# Reshaping a minibinder against a GDSL-type esterase/lipase

Target, a GDSL-type esterase/lipase family protein from Micromonospora arborensis: MRLLEVETRWQPDERRRPRWVHYGSSISQGRGAASPSTAWHALVAESAGWDLTSLALGAACHMQPMTARLMRDLPAEVLTACVGINSQALGSLGPETFTAAVIGFVRTVRERHPVTPLMMMSTIYAPDRESVAGPSGLTIEDCRARTARAVELLRAAGDLHVHYLDGLKIFGPSDAELMLEPLSIERLHPGPAGHHLFAERFLDHLGMVPSLIARVSA

Starting minibinder, 87 residues: MTLDEVARKVYDLLVEAFKDDPDGSIDVSREDGEIRIRFTNADGDEVTFTLRGNSDGTVKSVRIKADMDDFERAVELVLRFLNEVLR

Co-folded model of the target and the binder:
């Protein structure tokens, strides 16, 4: 684990803007976009009028406690995370630990963000890994189910500001042609048109969360 | 914040963060509204801040790429940037 990549983007005017912190993998680094300005997260930030801080770890997004503390310690009005793809691929979390890691990640963030809207997203369509177990025995389907389960448990325990987003609703099997050219390892990243679609759907689903509606429509 | 103000803060942050690294160096370059501030050392550690500005000179984005064997030090550096420059 060697590469940490963080990006902060501000909107061009001087108004104070909602701050969005996003945690994710290389997909959240904007791999496959035509330019930094047309990566899906940049498009979302521009459209919503948000200042973005992206905590993106290429091949290293494992919900490590240090990364939860990064998100915890940043001021933000909107929090999102996309998890699972690197844990599945590298076997850093298994059947006994994945749900607990999601819960632990969220609870760490909640130490300084008790009510901030937090969207936990499972990874987008991964055609070669959906039903194929990684080194720890988890498939991508398993990681999605465990992410959803973790959010269900957190909400049942009283955290009504954490929400689950199924990554397949953002970029699913019907969108596979918008991925970069399909070699099996490269079938993890949307291409240029895929980044635009990703951004559109991400915004649509964020707008369905009542506590986020006013922030999205600004 | 202006691009030059952020660049100055980043440079000072890197000097302080790596002051005890005897083989470290910091390179600064500027091209087409972009400032790149890059720390490297003999051990192969590399930290690059890429700062992009708007046409009015305000900062548009900062990207940090930290390729270091010491992940905890990389995270600490990022936290310092976010707390000291963005605050």
């Amino acid at each position: 684990m060697r590469l940490l990549e963080v990006e902060t983007r501000w909107q061009p005017d001087e108004r104070r803007r909602p701050r969005w912190v996003h945690y994710g993998s290389s997909i959240s680094q904007g791999r496959g976009a035509a330019s930094p300005s047309t990566a899906w997260h940049a498009l979302v930030a521009e459209s919503a009028g948000w200042d973005l801080t992206s905590l993106a770890l290429g091949a290293a997004c494992h919900m490590q406690p240090m990364t939860a503390r990064l998100m915890r310690d940043l001021p933000a009005e909107v929090l999102t995370a996309c998890v699972g793809i690197n844990s599945q691929a590298l076997g850093s979390l298994g059947p006994e630990t994945f749900t607990a890691a999601v819960i632990g990640f969220v609870r760490t963030v909640r130490e300084r963000h008790p009510v901030t809207p937090l969207m936990m997203m499972s990874t987008i369509y991964a055609p070669d890994r959906e039903s194929v177990a990684g080194p720890s025995g988890l498939t991508i389907e398993d990681c999605r189910a465990r992410t959803a389960r973790a959010v269900e448990l957190l909400r049942a325990a009283g955290d009504l500001h954490v929400h689950y987003l199924d990554g397949l609703k953002i970029f699913g099997p019907s969108d596979a042609e918008l991925m970069l050219e399909p070699l099996s390892i490269e079938r993890l990243h949307p291409g240029p048109a895929g980044h635009h679609l990703f951004a559109e759907r991400f915004l649509d689903h964020l707008g369905m969360v009542p506590s986020l509606i006013a922030r999205v429509s600004a | 914040m202006t691009l030059d103000e952020v660049a100055r803060k980043v440079y000072d942050l890197l000097v302080e963060a790596f002051k005890d690294d005897p083989d470290g160096s910091i390179d600064v370059s500027r091209e087409d509204g972009e400032i790149r501030i890059r720390f490297t050392n003999a051990d192969g550690d590399e930290v690059t801040f890429t700062l992009r500005g708007n046409s009015d000179g305000t900062v548009k984005s900062v990207r940090i790429k930290a390729d270091m064997d010491d992940f905890e030090r990389a995270v600490e550096l990022v936290l310092r940037f976010l707390n000291e420059v963005l605050r």

The binder's fourth strand paired with the target's N-terminal strand through backbone hydrogen bonds to Leu4, Val6, Thr8 and Trp10. Its second helix lay against that strand and the target's Met66, Leu70 and Leu74.

Every structure and outcome here was computed, with nothing measured in an assay. Each round was compared with the parent sequence, the best design up to that point. All swaps were made in the binder.

## Round 1: Lys60 to Tyr, Phe71 to Trp

This pair was predicted to match the parent sequence and was not kept. Tyr60 removed a positive charge near the target's Arg9, while Trp71 kept the contacts with target Leu57 and Thr67 and added Arg2 and Leu3. Losses at the binder's Glu72 and Leu86 may have offset those gains.

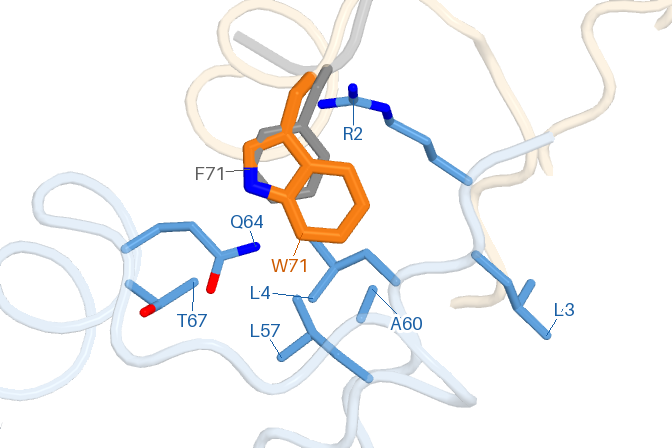
Phe71 to Trp near target Arg2, Leu3, Leu57 and Thr67, with the old side chain gray, the new one orange and the target blue. Only one of the repeated predictions is pictured each time, with dashes for its possible hydrogen bonds; the description keeps to bonds found in a majority of the models.

## Round 2: Ile64 to Leu, Ala66 to Met

The outcome was a predicted loss of binding, and the pair was dropped. The original residues had hydrogen-bonded through their backbones to the target's Val6 and Leu4. The variant could not be placed reliably, so the cause remained unclear.

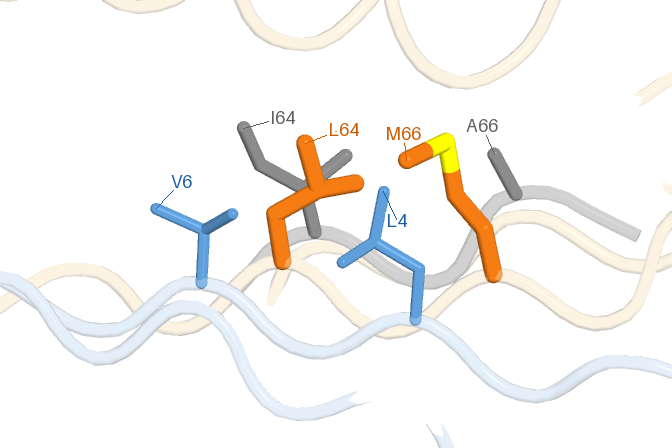
Ile64 to Leu and Ala66 to Met beside target Leu4 and Val6.

## Round 3: Asp67 to Glu, Phe71 to Met

Introducing these swaps improved predicted binding, and both entered the parent sequence. Asp67 had only grazed the target, whereas the longer Glu rested against its Met1 and Leu3. Near the start of the binder's second helix, Met71 contacted target Arg2, Leu3, Leu4 and Met66, where Phe had met Leu57 and Thr67. Longer, more flexible side chains may have fitted the target's N-terminus better.

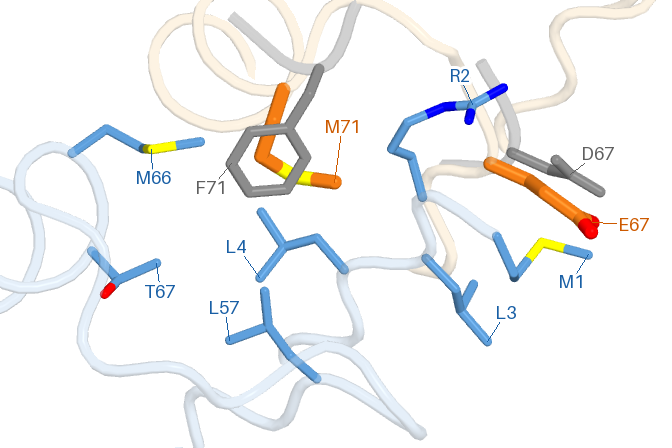
Asp67 to Glu and Phe71 to Met among target Met1, Arg2, Leu3, Leu4 and Met66.

## Round 4: Ile64 to Val, Met68 to Ala

This set underperformed the parent sequence in the prediction and was discarded. Val64 retained both the backbone bond and the packing with target Val6, and Ala68, in the loop after the strand, still bonded to target Arg2. Both side chains shrank, but the contacts did not explain the loss.

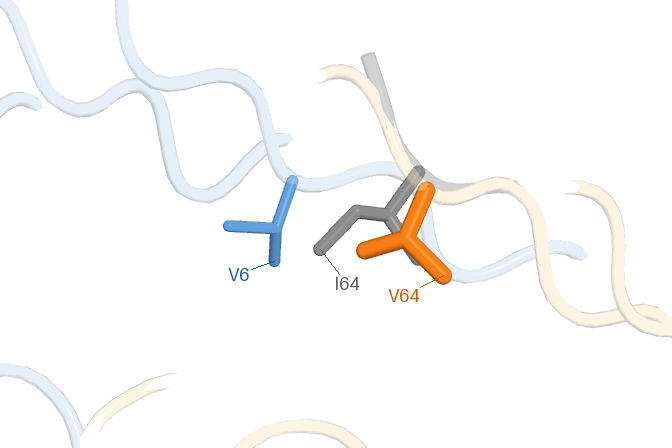
Ile64 to Val beside target Val6.

## Round 5: Asp69 to Glu, Glu72 to Arg

The result was weaker predicted binding, so neither swap was kept. Glu69 formed a salt bridge with target Arg2, which Asp had hardly reached. On the helix, however, Arg72 gave up a salt bridge to target Arg69 and lay against Met66. Placing a positive charge near that arginine may have outweighed the gain.

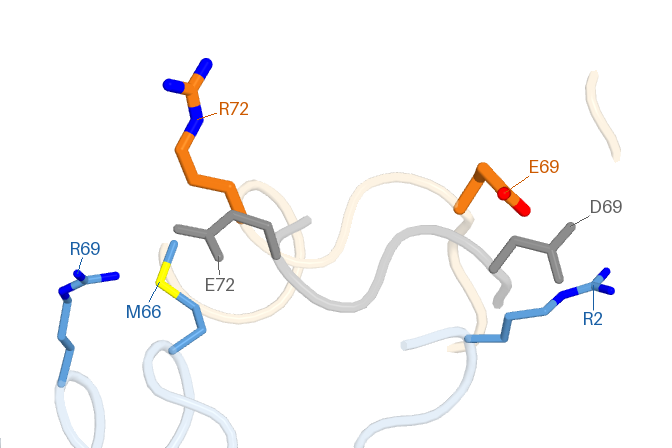
Asp69 to Glu and Glu72 to Arg with target Arg2, Met66 and Arg69.

## Round 6: Arg52 to Tyr, Arg87 to Lys

These swaps brought a decline in modelled binding and were set aside. Neither position, on the binder's third strand and at its C-terminus, held a lasting target contact before or after. The contacts offered no explanation.

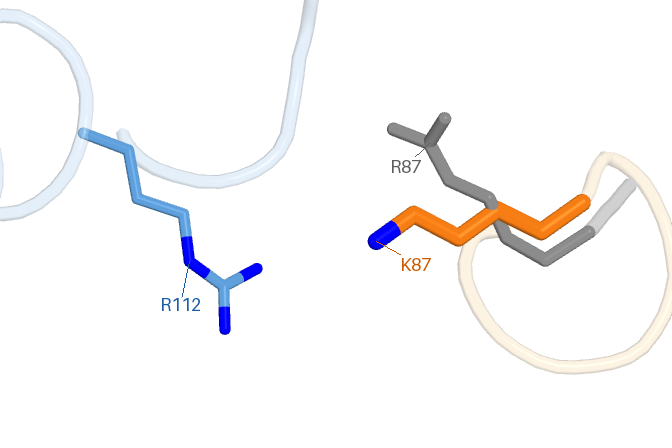
Arg87 to Lys with target Arg112, the old binder overlaid on the new pose.

## Round 7: Ala66 to Gln, Glu72 to Ala

The variant fell far below the parent sequence in predicted binding and was dropped. Ala66 had paired with target Leu4, and Glu72 had bridged to target Arg69. No dependable pose emerged, leaving crowding of the strand and loss of the salt bridge as possible causes.

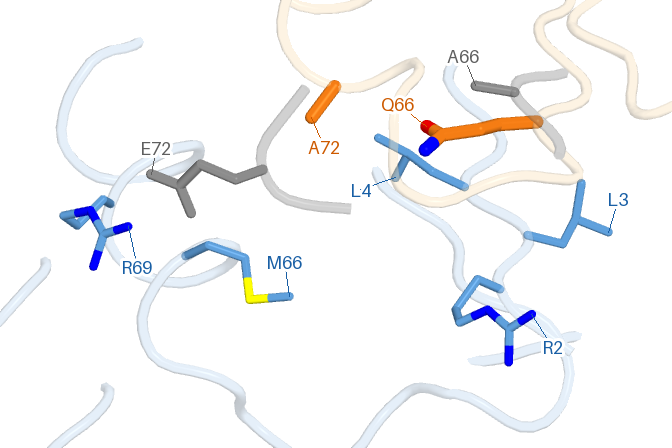
Ala66 to Gln and Glu72 to Ala near target Leu4, Met66 and Arg69, the variant overlaid on the earlier pose.

## Round 8: Val75 to Leu, Arg87 to Asp

The outcome was a loss of computed binding, and the parent sequence stood. Val75 had sat against the target helix at Met66 and Leu70. The larger Leu kept Met66 but traded Leu70 for Leu4 and Thr67, possibly a poorer fit. Position 87 again made no stable contact.

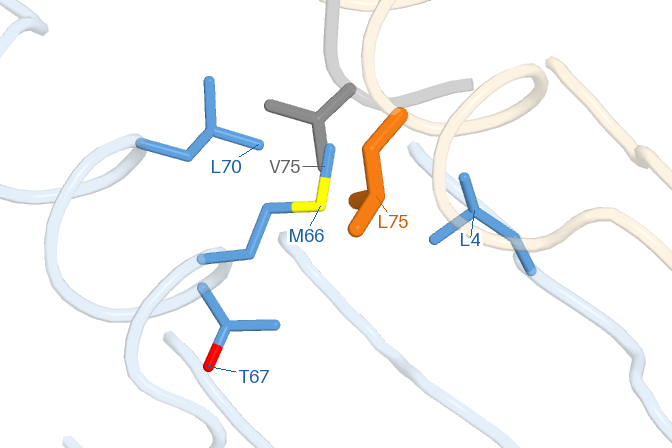
Val75 to Leu among target Leu4, Met66, Thr67 and Leu70.

## Round 9: Lys65 to Arg, Glu67 to Asp

With these swaps predicted binding declined, and they were not retained. Arg65 kept the contacts with target Leu3 and Glu5 and added a salt bridge to the latter. Asp67 lost its packing against target Met1 and Leu3, suggesting that the shorter acid was the liability.

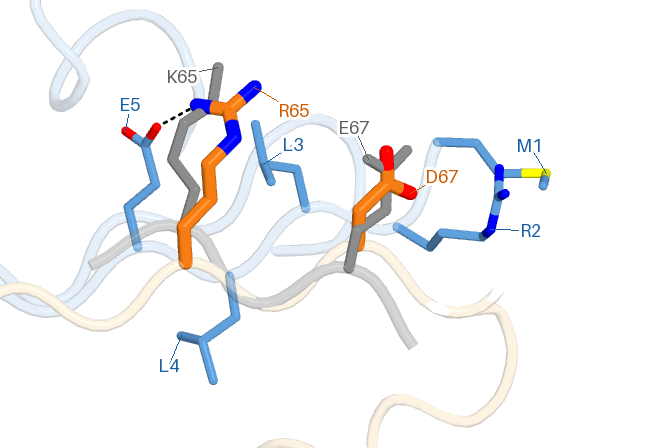
Lys65 to Arg and Glu67 to Asp along target Met1 through Glu5.

## Round 10: Ser25 to Arg, Leu82 to His

This pair was predicted to outperform the parent sequence by a wide margin, and both swaps were carried forward. Late in the second helix, Leu82 had touched only target Leu74. His82 kept that contact, packed against target Thr8 and Thr53, and hydrogen-bonded to Thr8. A polar ring plausibly suited this hydroxyl-bearing patch. The binder's Leu79 also gained contacts with target Asp73 and Leu74. Position 25, on the first strand, had no consistent contact either way, but its contribution was not tested separately.

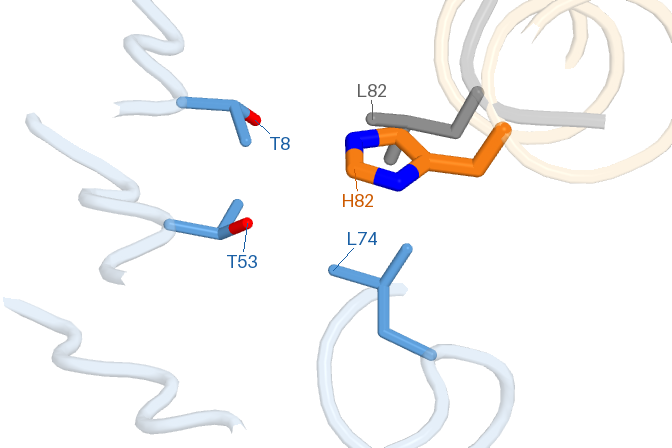
Leu82 to His with target Thr8, Thr53 and Leu74.

## Round 11: Lys65 to Arg, Glu72 to Ala

The result was a gain in predicted binding, and both swaps joined the parent sequence. Lys65 had simply rested on target Glu5, whereas Arg formed a salt bridge with it and touched Leu3. Ala72 lost the bridge to target Arg69 and only brushed Met66, while the binder's Glu67 gained a bridge to target Arg2. Both swaps had appeared in losing pairs, so those earlier losses probably owed more to Gln66 and Asp67.

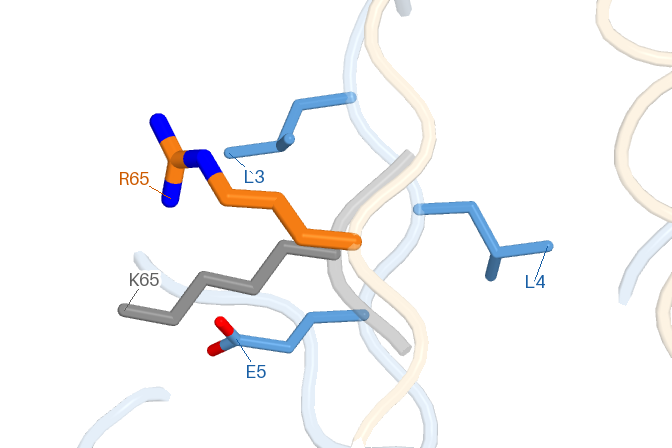
Lys65 to Arg beside target Leu3, Leu4 and Glu5.

## Round 12: Ile64 to His, Val78 to Lys

Introducing this pair caused a steep decline in predicted binding, and it was discarded. Ile64 had paired with target Val6, and Val78 had packed against target Val6 and Leu70. No credible pose was found. Burying polar or charged groups in this hydrophobic patch was likely costly.

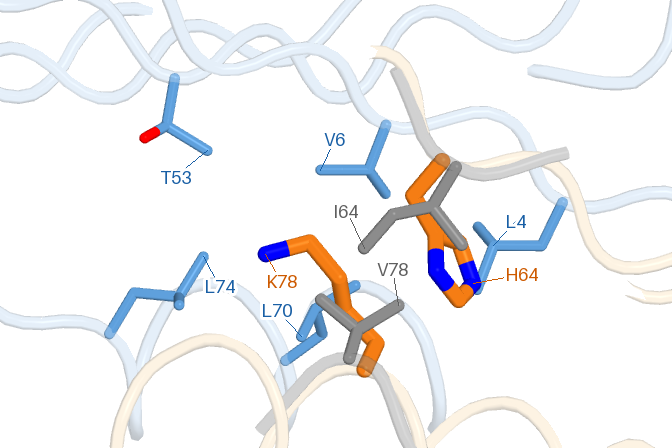
Ile64 to His and Val78 to Lys near target Leu4, Val6 and Leu70, the variant overlaid on the earlier pose.

## Round 13: Val62 to Arg, Arg63 to Asn

This set ranked far beneath the parent sequence in the prediction and was dropped. Val62 had bonded to target Thr8 and packed against Trp10, while Arg63 had lain across target Glu5 and Glu7. The variant's placement was uncertain. It may have suffered from losing both a strand-favoring valine and a positive charge beside two acids.

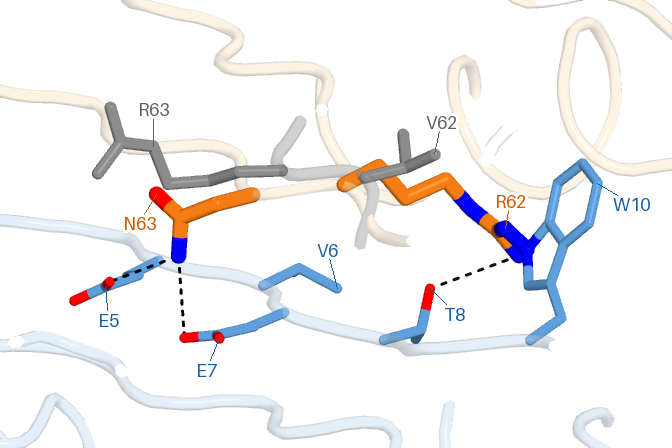
Val62 to Arg and Arg63 to Asn facing target Glu5, Glu7, Thr8 and Trp10.

## Round 14: Asp69 to Asn, Leu86 to Arg

The outcome was a large predicted loss, so neither swap survived. Arg86, at the helix's end, kept the contact with target Trp10, added Thr8 and hydrogen-bonded to the backbone of Arg9. Neutral Asn69 touched target Met1 but lost the salt bridge to Arg2, and the binder's Glu67 lost its bridge too. Those lost charge pairs may have outweighed the additions.

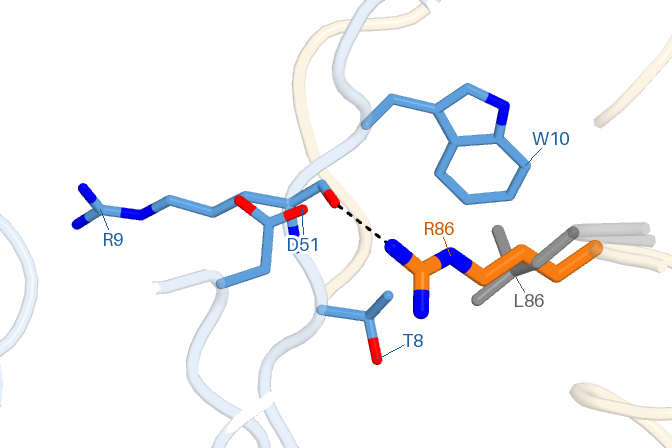
Leu86 to Arg near target Thr8, Arg9, Trp10 and Asp51.

## Round 15: Arg63 to Lys, Ile64 to Met

These swaps sharply reduced modelled binding and were set aside. Lys63 reached only target Glu7, where Arg had also covered Glu5. Met64 kept the backbone bond to target Val6, but the binder's Glu67 again lost its bridge to Arg2. Small shifts along the strand may have been responsible, though the contacts hardly accounted for so large a drop.

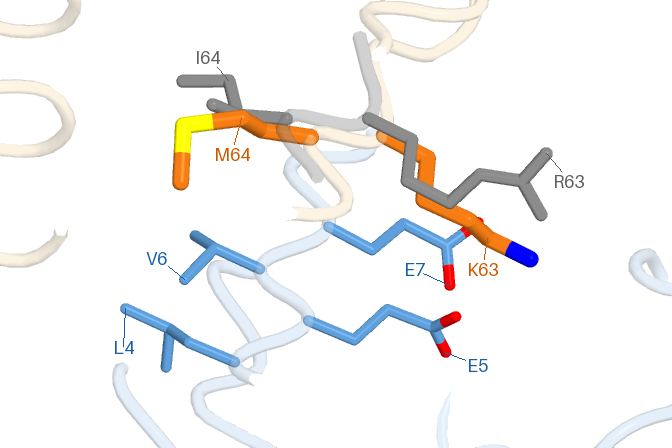
Arg63 to Lys and Ile64 to Met opposite target Leu4 through Glu7.

## Round 16: Val62 to Asn, Ala66 to Leu

The pair was predicted to underperform the parent sequence and was not kept. Both backbone bonds survived, Asn62 still touched target Trp10, and Leu66 added packing against target Leu4. However, both salt bridges to target Arg2 disappeared, as did the contact between the binder's Arg63 and target Glu7. Extra bulk at 66 or a weaker strand former at 62 may have disturbed the pairing.

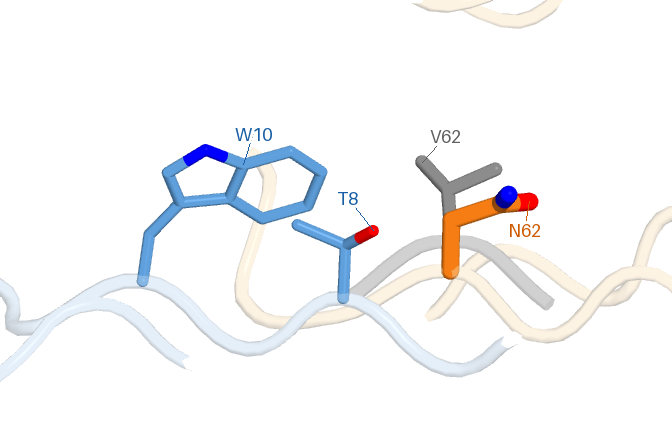
Val62 to Asn beside target Thr8 and Trp10.

## Round 17: Glu67 to Asp, Arg73 to Glu

The result was a loss of predicted binding, and the parent sequence stood. Asp67 only skimmed the target's first residues and lost the bridge to Arg2, while the binder's Met71 lost target Leu3 and Leu4. Position 73, on the helix, had no regular contact before or after. As in round 9, Asp appeared too short.

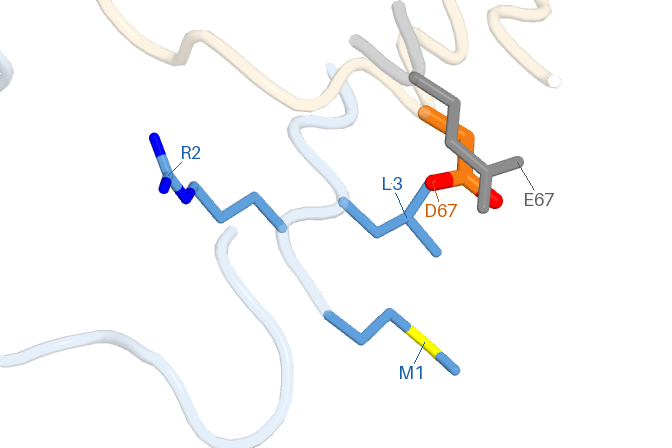
Glu67 to Asp near target Met1, Arg2 and Leu3.

## The final design

The best design came from round 11: MTLDEVARKVYDLLVEAFKDDPDGRIDVSREDGEIRIRFTNADGDEVTFTLRGNSDGTVKSVRIRAEMDDMARAVELVLRFHNEVLR

It carried Ser25 to Arg, Lys65 to Arg, Asp67 to Glu, Phe71 to Met, Glu72 to Ala and Leu82 to His. It was predicted to bind far better than the start, with a confidently modelled interface.

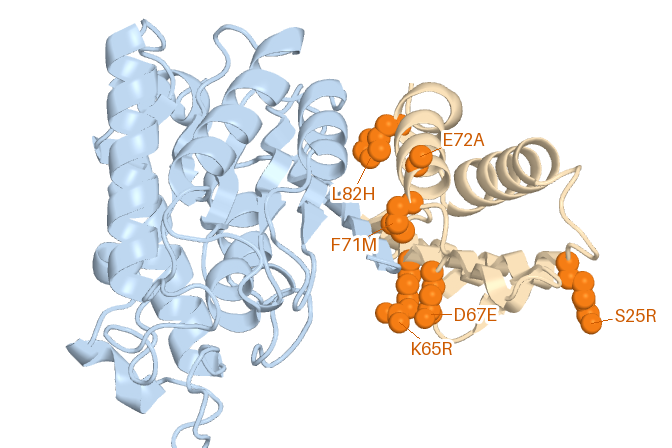
The final complex, with the target pale blue, the binder pale orange and the changed side chains as orange spheres.

## What this target wants from a binder

Swaps always came in pairs, so single-position preferences remained inferences. The predictions favored a binder strand, residues 60 to 68, paired with the target from Trp10 to Arg2. Along it they favored β-branched Val62 and Ile64, a small Ala66, and arginines at 63 and 65 facing the target's Glu5 and Glu7. Glu67 and Asp69 supplied acids for the target's Arg2.

On the binder's helix, they favored flexible Met71 against the target's N-terminus and compact Val75 and Val78, with Leu79, around target Leu70. His82 offered a hydrogen bond to target Thr8, and Leu86 covered target Trp10. The salt bridge from position 72 appeared dispensable.

The predictions argued against enlarging Ala66, replacing Val62 or Ile64, shortening Glu67, neutralizing Asp69 or putting a charge at 78. Added contacts alone did not ensure a predicted gain, particularly when the salt bridges to the target's Arg2 were lost.